# Reading a nanobody interface on an ester cyclase

How does a binder grip a surface made largely of threonines, arginines and stretches of exposed backbone, with modest nonpolar side chains scattered among them? That is the problem posed by this site, mostly strands and loops, on an ester cyclase from Actinomycetes. Its polar groups are already content in water, so a binder that covers them has to offer something in return.

The binder here is a nanobody. Every structure and every verdict on binding comes from prediction, and nothing has been measured.

Target sequence: MLATQIHQRQWKAVEKYDWEDMRSLYHPDYIYTDNTGTQFPETDTPVAVMRHLHTAFPDVRFSYQDFHSGKADTVSVVEVVCRGTHLGPLGDIPPTGRTVVSHACHVIEVRDRLIYRERDYFDTLSILRQIGAASGR

Starting nanobody: EVQLVESGGGLVQPGRSLTLSCAASGFTVDDYPMGWYRQAPGKQRELVAAIIGEYIAYADSVKGRFTISRDNAKNSIYLQMNSLRPEDTALYYCARSEVDEDDNTHEYWGQGTQVTVSS

Predicted starting complex, target first:
Amino acid sequence: MLATQIHQRQWKAVEKYDWEDMRSLYHPDYIYTDNTGTQFPETDTPVAVMRHLHTAFPDVRFSYQDFHSGKADTVSVVEVVCRGTHLGPLGDIPPTGRTVVSHACHVIEVRDRLIYRERDYFDTLSILRQIGAASGR
Amino acid sequence: EVQLVESGGGLVQPGRSLTLSCAASGFTVDDYPMGWYRQAPGKQRELVAAIIGEYIAYADSVKGRFTISRDNAKNSIYLQMNSLRPEDTALYYCARSEVDEDDNTHEYWGQGTQVTVSS
Repeated sequence: MLATQIHQRQWKAVEKYDWEDMRSLYHPDYIYTDNTGTQFPETDTPVAVMRHLHTAFPDVRFSYQDFHSGKADTVSVVEVVCRGTHLGPLGDIPPTGRTVVSHACHVIEVRDRLIYRERDYFDTLSILRQIGAASGR
Repeated sequence: EVQLVESGGGLVQPGRSLTLSCAASGFTVDDYPMGWYRQAPGKQRELVAAIIGEYIAYADSVKGRFTISRDNAKNSIYLQMNSLRPEDTALYYCARSEVDEDDNTHEYWGQGTQVTVSS
């Protein structure tokens, strides 16, 4: 199974709130690296991240560019645009009612037909500015 | 042209109720995130309540006391404010939020309606 096929299945599970299908995609030695470089080895981390996203932005929608394979079809990259309305807690920030657009680059590495490594790249400051939580208006 | 016109503000005693109305024109209220915001003197504007589709959010300070609603036939949103407190004294704004064609976010604001809660 190509890395891009696993990657598309991951995002389909996210869009359908199919957490059991999503959990089935991860390698036992999985590590998630967030946009600050912090690593999380728990295989339930990606479900927790997506549940938090849906809580903060219950109307969230995703738009994808093409999924790009590399490294002999073991790596997949997608550019994702996330759009939503800030209607739930985002960390310690109470809902602001503001619309948010976030551009992300999302990378997976596949081993044994499972997601072995995952990295997420997005601009936290842009999100904070859009919801009015960053200083300097 | 997008317009938002608030009404229903006034001076009331603590513990009383008010209903604010926001009449919208130039767009359909059901198609966009809509909300009530307030700004007290010397403070930043803050969310009071927001609605889009079936999703509703309230600021913690107003939960259980305030109710946002939408009437698509009148193209309006409302804020029912019960058990009013002096801390609710503010200029209340209706707003529409959106993402434009270039993925820029922006808001449209009404002129505001004053709510004063004082004994």

Residues are numbered sequentially along each chain, without an antibody numbering scheme. Each variant is compared with the parent sequence, meaning the best design up to that point.

## 1. D103R

The binder's Asp103, in CDR3, forms a salt bridge with the target's Arg83 and rests against its Val101. What happens when D103R reverses the charge?

The variant ranks far worse, and no reliable bound arrangement is predicted. An arginine here would face another arginine, probably turning attraction into repulsion.

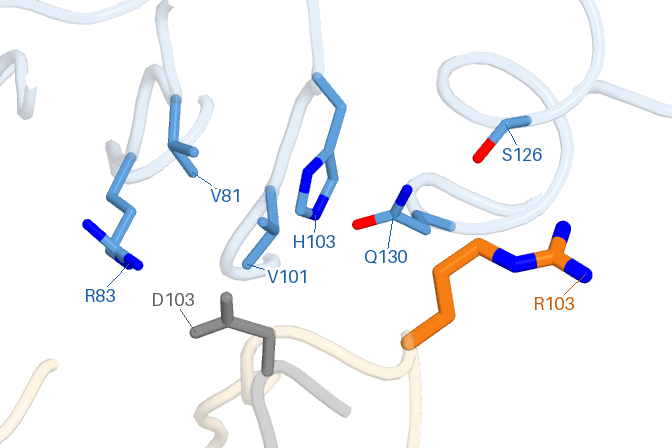
D103R laid onto the parent's pose near target Arg83 and Val101, with the old side chain gray, the new one orange and target residues blue. Each close-up shows one of several predicted models, with close polar atoms joined by dashes; the text counts only contacts that most of the models share.

## 2. E98S

Glu98, also in CDR3, only grazes the target's Thr99. Does it matter if E98S shortens the side chain and removes its charge?

The ranking hardly moves, and the parent sequence stays. Serine brushes the same threonine just as lightly, suggesting that the carboxylate adds little to the interface.

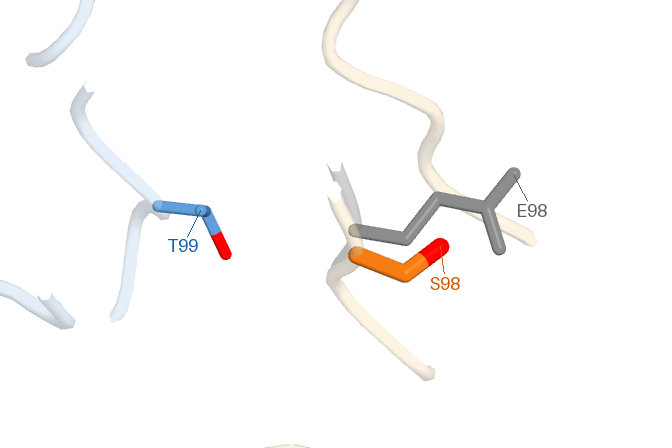
E98S beside target Thr99.

## 3. Y55V

In CDR2, Tyr55 lies against the target's Pro58 and Asp59 and hydrogen bonds to that proline's backbone. Can the compact side chain of Y55V stand in for it?

This variant ranks far worse and cannot be placed on the target with confidence. Valine has neither the ring's reach nor its hydroxyl, so it likely gives up both the packing and the hydrogen bond.

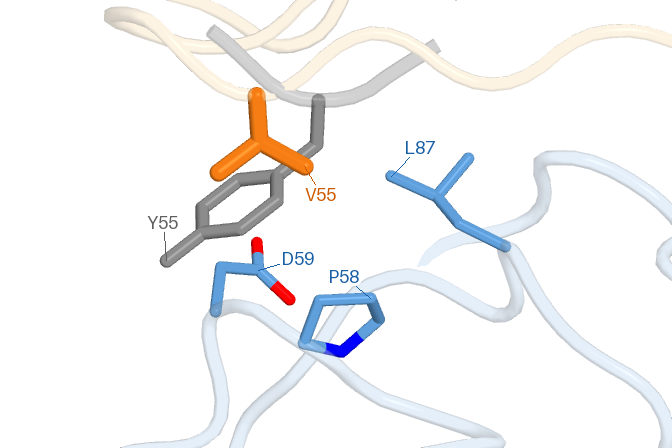
Y55V with target Pro58, Asp59 and Leu87.

## 4. D103M

What if D103M puts a flexible, uncharged side chain where the binder's aspartate meets target Arg83 and Val101?

The result ranks far worse, with no dependable model of the complex. Methionine could in principle lie against the valine, but it has no charge with which to pair with the arginine.

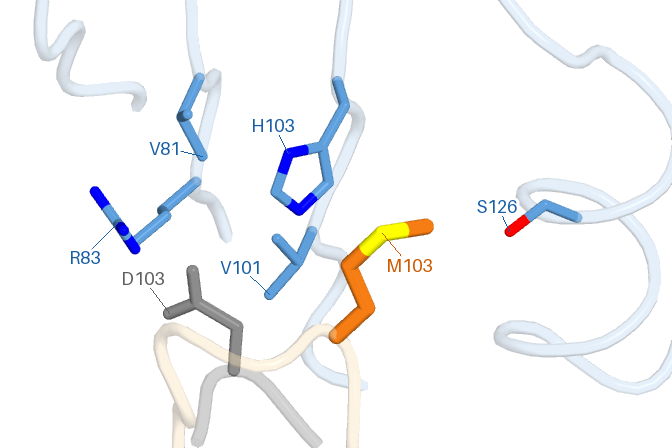
D103M superimposed on the parent's pose, near target Val81, Arg83 and Val101.

## 5. D103L

D103L replaces the same aspartate with a nonpolar residue of similar branching. Is a similar shape enough beside the target's Arg83 and Val101?

Leucine also ranks far worse, and the binder's placement becomes uncertain. Since the outline of the side chain is roughly preserved, the missing carboxylate is the likely cause.

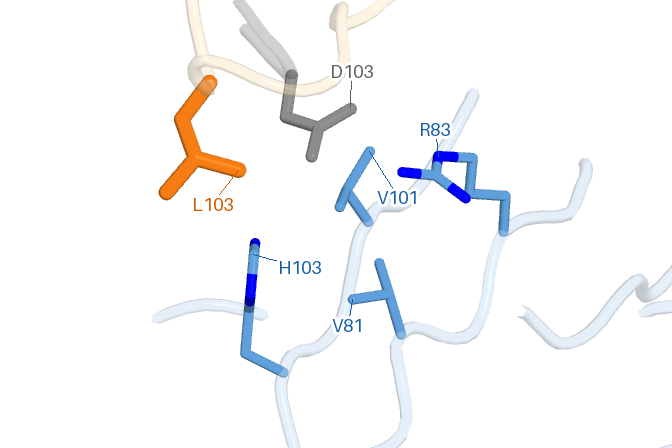
D103L laid onto the parent's pose among target Val81, Arg83, Val101 and His103.

## 6. V99E

The binder's Val99, in CDR3, sits against the target's Thr99 and Val101. With target arginines nearby, how does the acidic substitution V99E fare?

It ranks worse than the parent sequence, and the prediction settles on no convincing complex. Glutamate probably spoils a small nonpolar contact, and nearby positive charge need not repay the cost of pulling a carboxylate out of water.

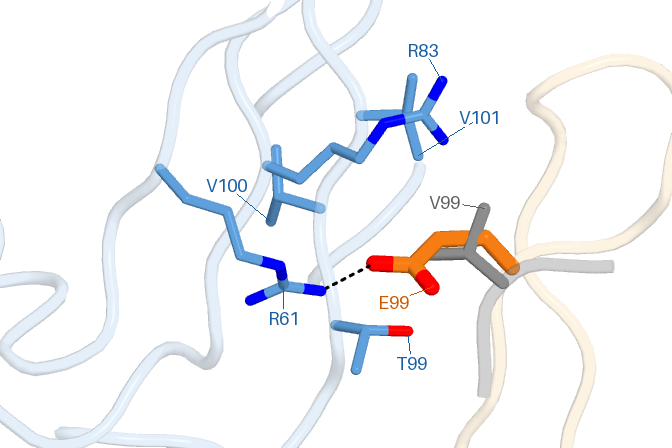
V99E with target Arg61, Arg83, Thr99 and Val101.

## 7. E98L

Glu98 of the binder makes only glancing contact with target Thr99. What does a hydrophobic side chain, introduced by E98L, do there?

The variant ranks far worse, leaving no trustworthy pose to inspect. Lost charge is an unlikely explanation, because serine is tolerated. The contacts do not account for the result, though leucine may favor a different shape of CDR3.

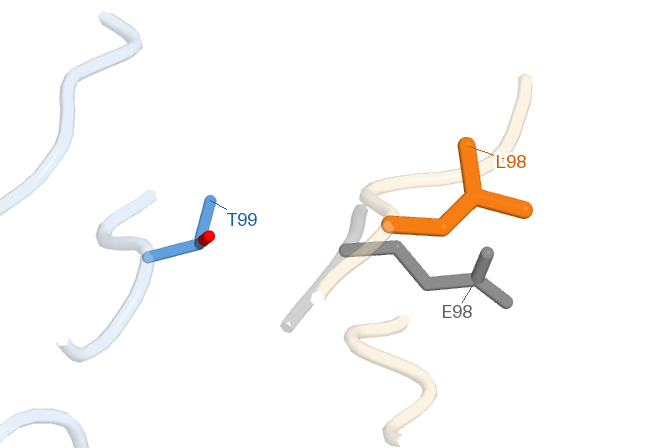
E98L next to target Thr99.

## 8. V99I

V99I adds one carbon to the binder side chain that rests on target Thr99 and Val101. Does so small a change register?

It does: the variant ranks better and becomes the parent sequence. Ile99 keeps valine's partners and also reaches the target's Arg83. Nearby, binder Pro33 now meets target Thr99, while binder Ser97 trades its hydrogen bonds to that threonine for simple packing and a bond to the backbone of target Gly97. Isoleucine plausibly fills more space while preserving valine's branching close to the backbone.

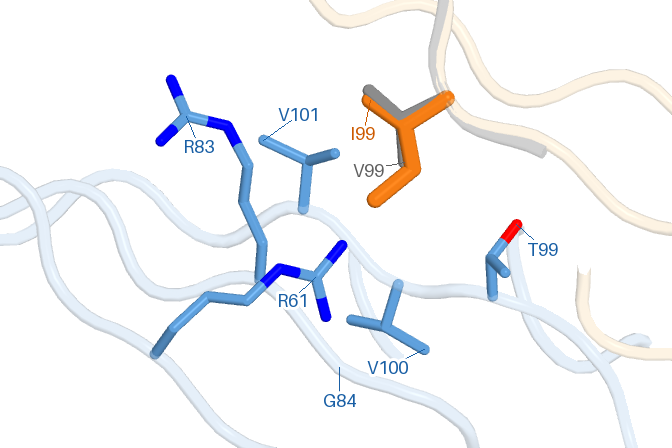
V99I among target Arg83, Thr99 and Val101.

## 9. D103S

In the new parent sequence, Asp103 still pairs with target Arg83 and touches target Val101. Can a small polar residue do that job in D103S?

Serine ranks far worse, and no clear binding mode emerges. A hydroxyl appears to be no substitute for negative charge, which arginine, methionine and leucine also lack.

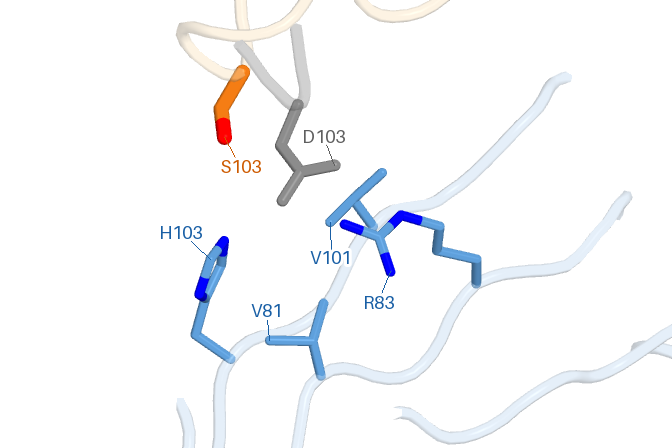
D103S near target Val81, Arg83 and Val101.

## 10. A57F

Ala57 in CDR2 contacts the target's Leu87. How does this nonpolar spot respond to the aromatic ring of A57F?

The substitution ranks far worse. Phe57 touches both Leu87 and Pro95 of the target, but its neighbor Tyr55, now against target Leu87, loses its hydrogen bond to target Pro58 and its packing with target Asp59. Binder Thr105 also loses contact with target Val100. The ring seems to gain its own contact by disturbing more useful ones.

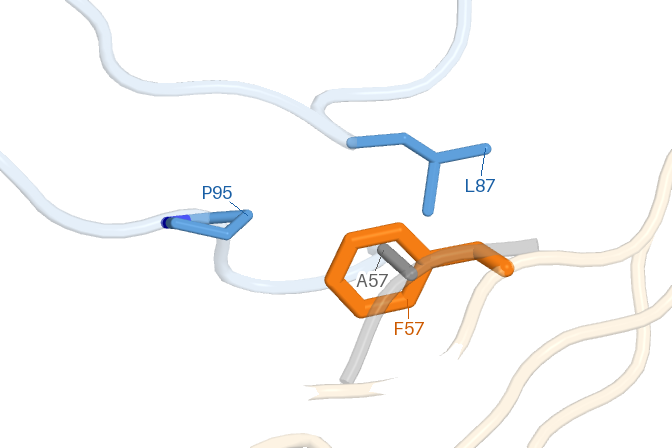
A57F with target Leu87 and Pro95.

## 11. P33M

Pro33 in CDR1 nestles against the target's Thr85 and Thr99. What follows when P33M exchanges its ring for a long, flexible chain?

Methionine ranks far worse, and the model cannot seat the binder reliably. Proline is compact and restrains the backbone, so either crowding or a looser loop could be responsible.

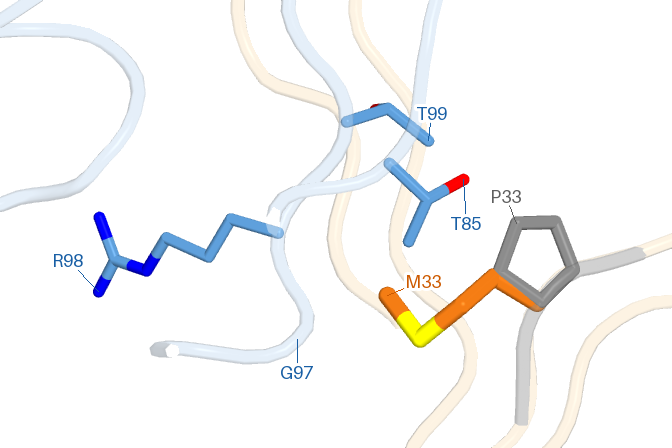
P33M superimposed on the parent's pose, with target Thr85, Gly97, Arg98 and Thr99.

## 12. D102N

Asp102 in CDR3 has no lasting contact with the target. Does turning its acid into an amide, D102N, make any difference?

The variant ranks better, and Asn102 joins Ile99 in the parent sequence. The asparagine has no steady partner on the target either. Elsewhere, binder Ala57 gains contact with target Pro95, and binder Glu107 eases away from target Arg98. These shifts do not clearly explain the gain, but removing a charge from a very acidic loop may reduce repulsion within it.

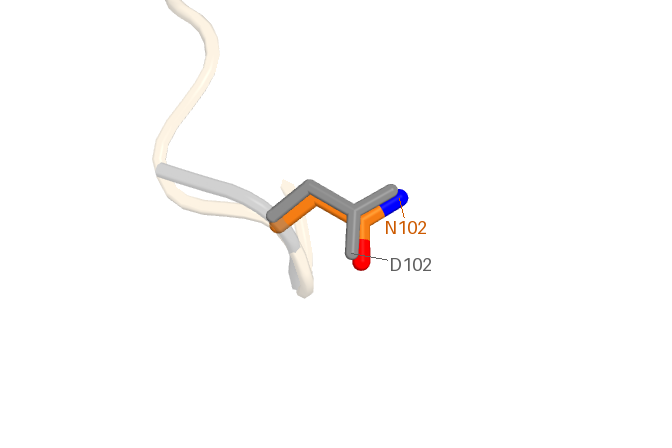
D102N, with no target residue close enough to be drawn.

## 13. I99M

The binder's Ile99 fits against target Arg83, Thr99 and Val101. Is the unbranched hydrophobic chain of I99M equivalent?

It ranks far worse and yields no credible docked structure. Taken with valine, isoleucine and glutamate, this suggests that the position needs a side chain that is both nonpolar and branched near the backbone.

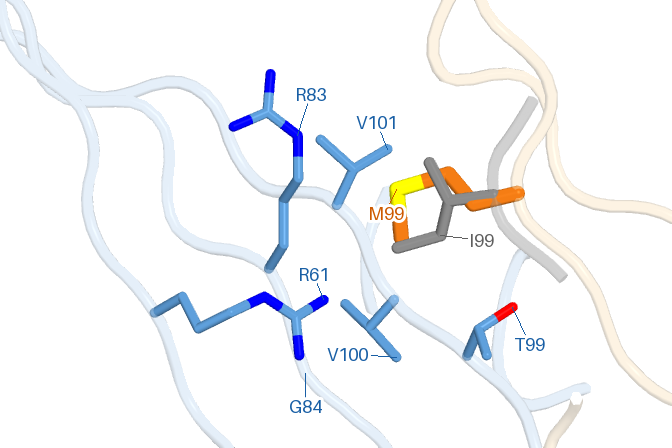
I99M among target Arg83, Thr99 and Val101.

## 14. P33Q

In the current parent sequence, Pro33 leans on the target's Thr85. How does P33Q, which offers a hydrogen-bonding amide, suit that polar neighbor?

Glutamine ranks far worse, with the binder's position left unresolved. Long replacements, polar and nonpolar alike, have now fared poorly, which points to proline's compactness or rigidity as the useful property.

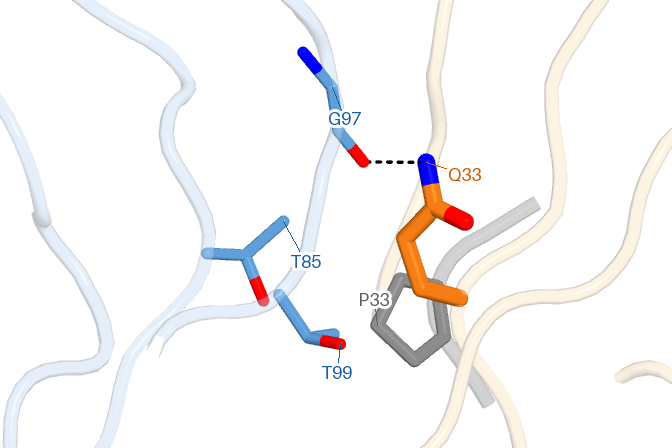
P33Q with target Thr85, Gly97 and Thr99.

## 15. I52A

Ile52 in CDR2 now only skims the target's Asp59, Thr85 and Leu87. What comes of trimming it to a methyl group with I52A?

The trimmed variant ranks better and takes over as the parent sequence. Alanine makes the same faint contacts, so they offer no explanation. Perhaps a bulky nonpolar group that does little packing is a burden beside this partly polar patch.

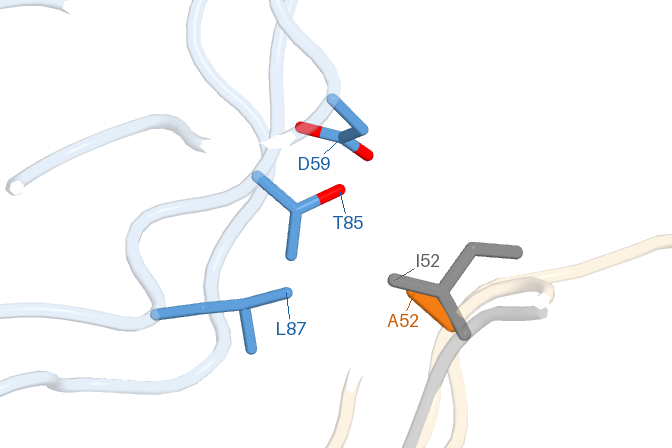
I52A near target Asp59, Thr85 and Leu87.

## 16. E107V

Glu107 in CDR3 lies just within reach of the target's Arg98. What changes when E107V makes it short and nonpolar?

The two designs rank about the same, so the substitution is not carried forward. Valine settles against the arginine, and that packing may simply offset a weak charge attraction lost with the glutamate.

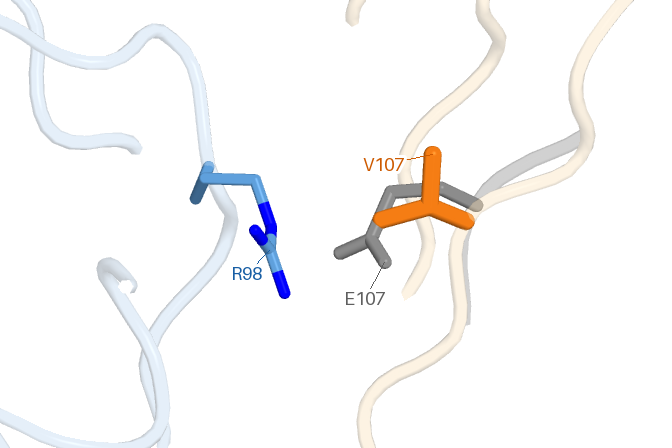
E107V beside target Arg98.

## The resulting design

The best design of the series carries V99I, D102N and I52A. It ranks far better than the start, and its interface is predicted with confidence.

Final nanobody: EVQLVESGGGLVQPGRSLTLSCAASGFTVDDYPMGWYRQAPGKQRELVAAIAGEYIAYADSVKGRFTISRDNAKNSIYLQMNSLRPEDTALYYCARSEIDENDNTHEYWGQGTQVTVSS

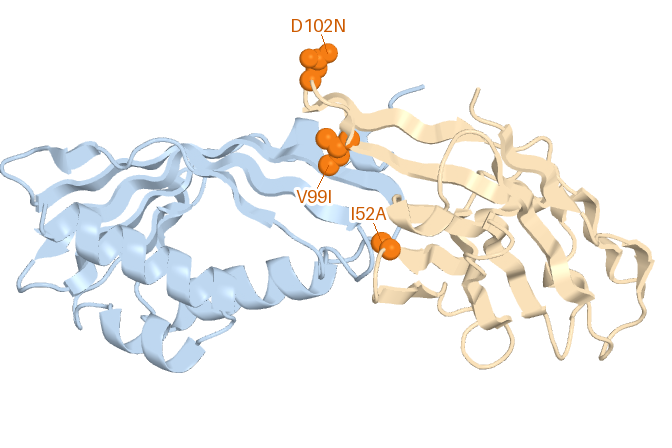
The whole final complex, with the target pale blue, the binder pale orange and side chains that differ from the start shown as orange spheres.

## What this target wants from a binder

In CDR3, the predictions favor aspartate at position 103, paired with the target's Arg83, and a compact, branched hydrophobe at position 99, preferably isoleucine, against the target's Arg83, Thr99 and Val101. They also favor proline at binder position 33, beside target Thr85 and Thr99, and tyrosine at binder position 55, reaching the backbone of target Pro58.

The framework contributes too, although no variant tests it: binder Tyr37 hydrogen bonds to the backbone of target Thr96, and binder Leu47 covers target Pro95 through Gly97. In CDR3, Ser97, the backbone of Glu98 and Thr105 line the target strand running from Gly97 to Val100.

At the binder's margins, the predictions prefer alanine at 52 and asparagine at 102, and they tolerate serine at 98 and valine at 107. They disfavor losing the acid at 103 or the tyrosine at 55, long chains at 33, a charged or unbranched residue at 99, leucine at 98 and a large ring at 57. Added bulk is best judged by what it does to the contacts around it as well as by those it makes itself.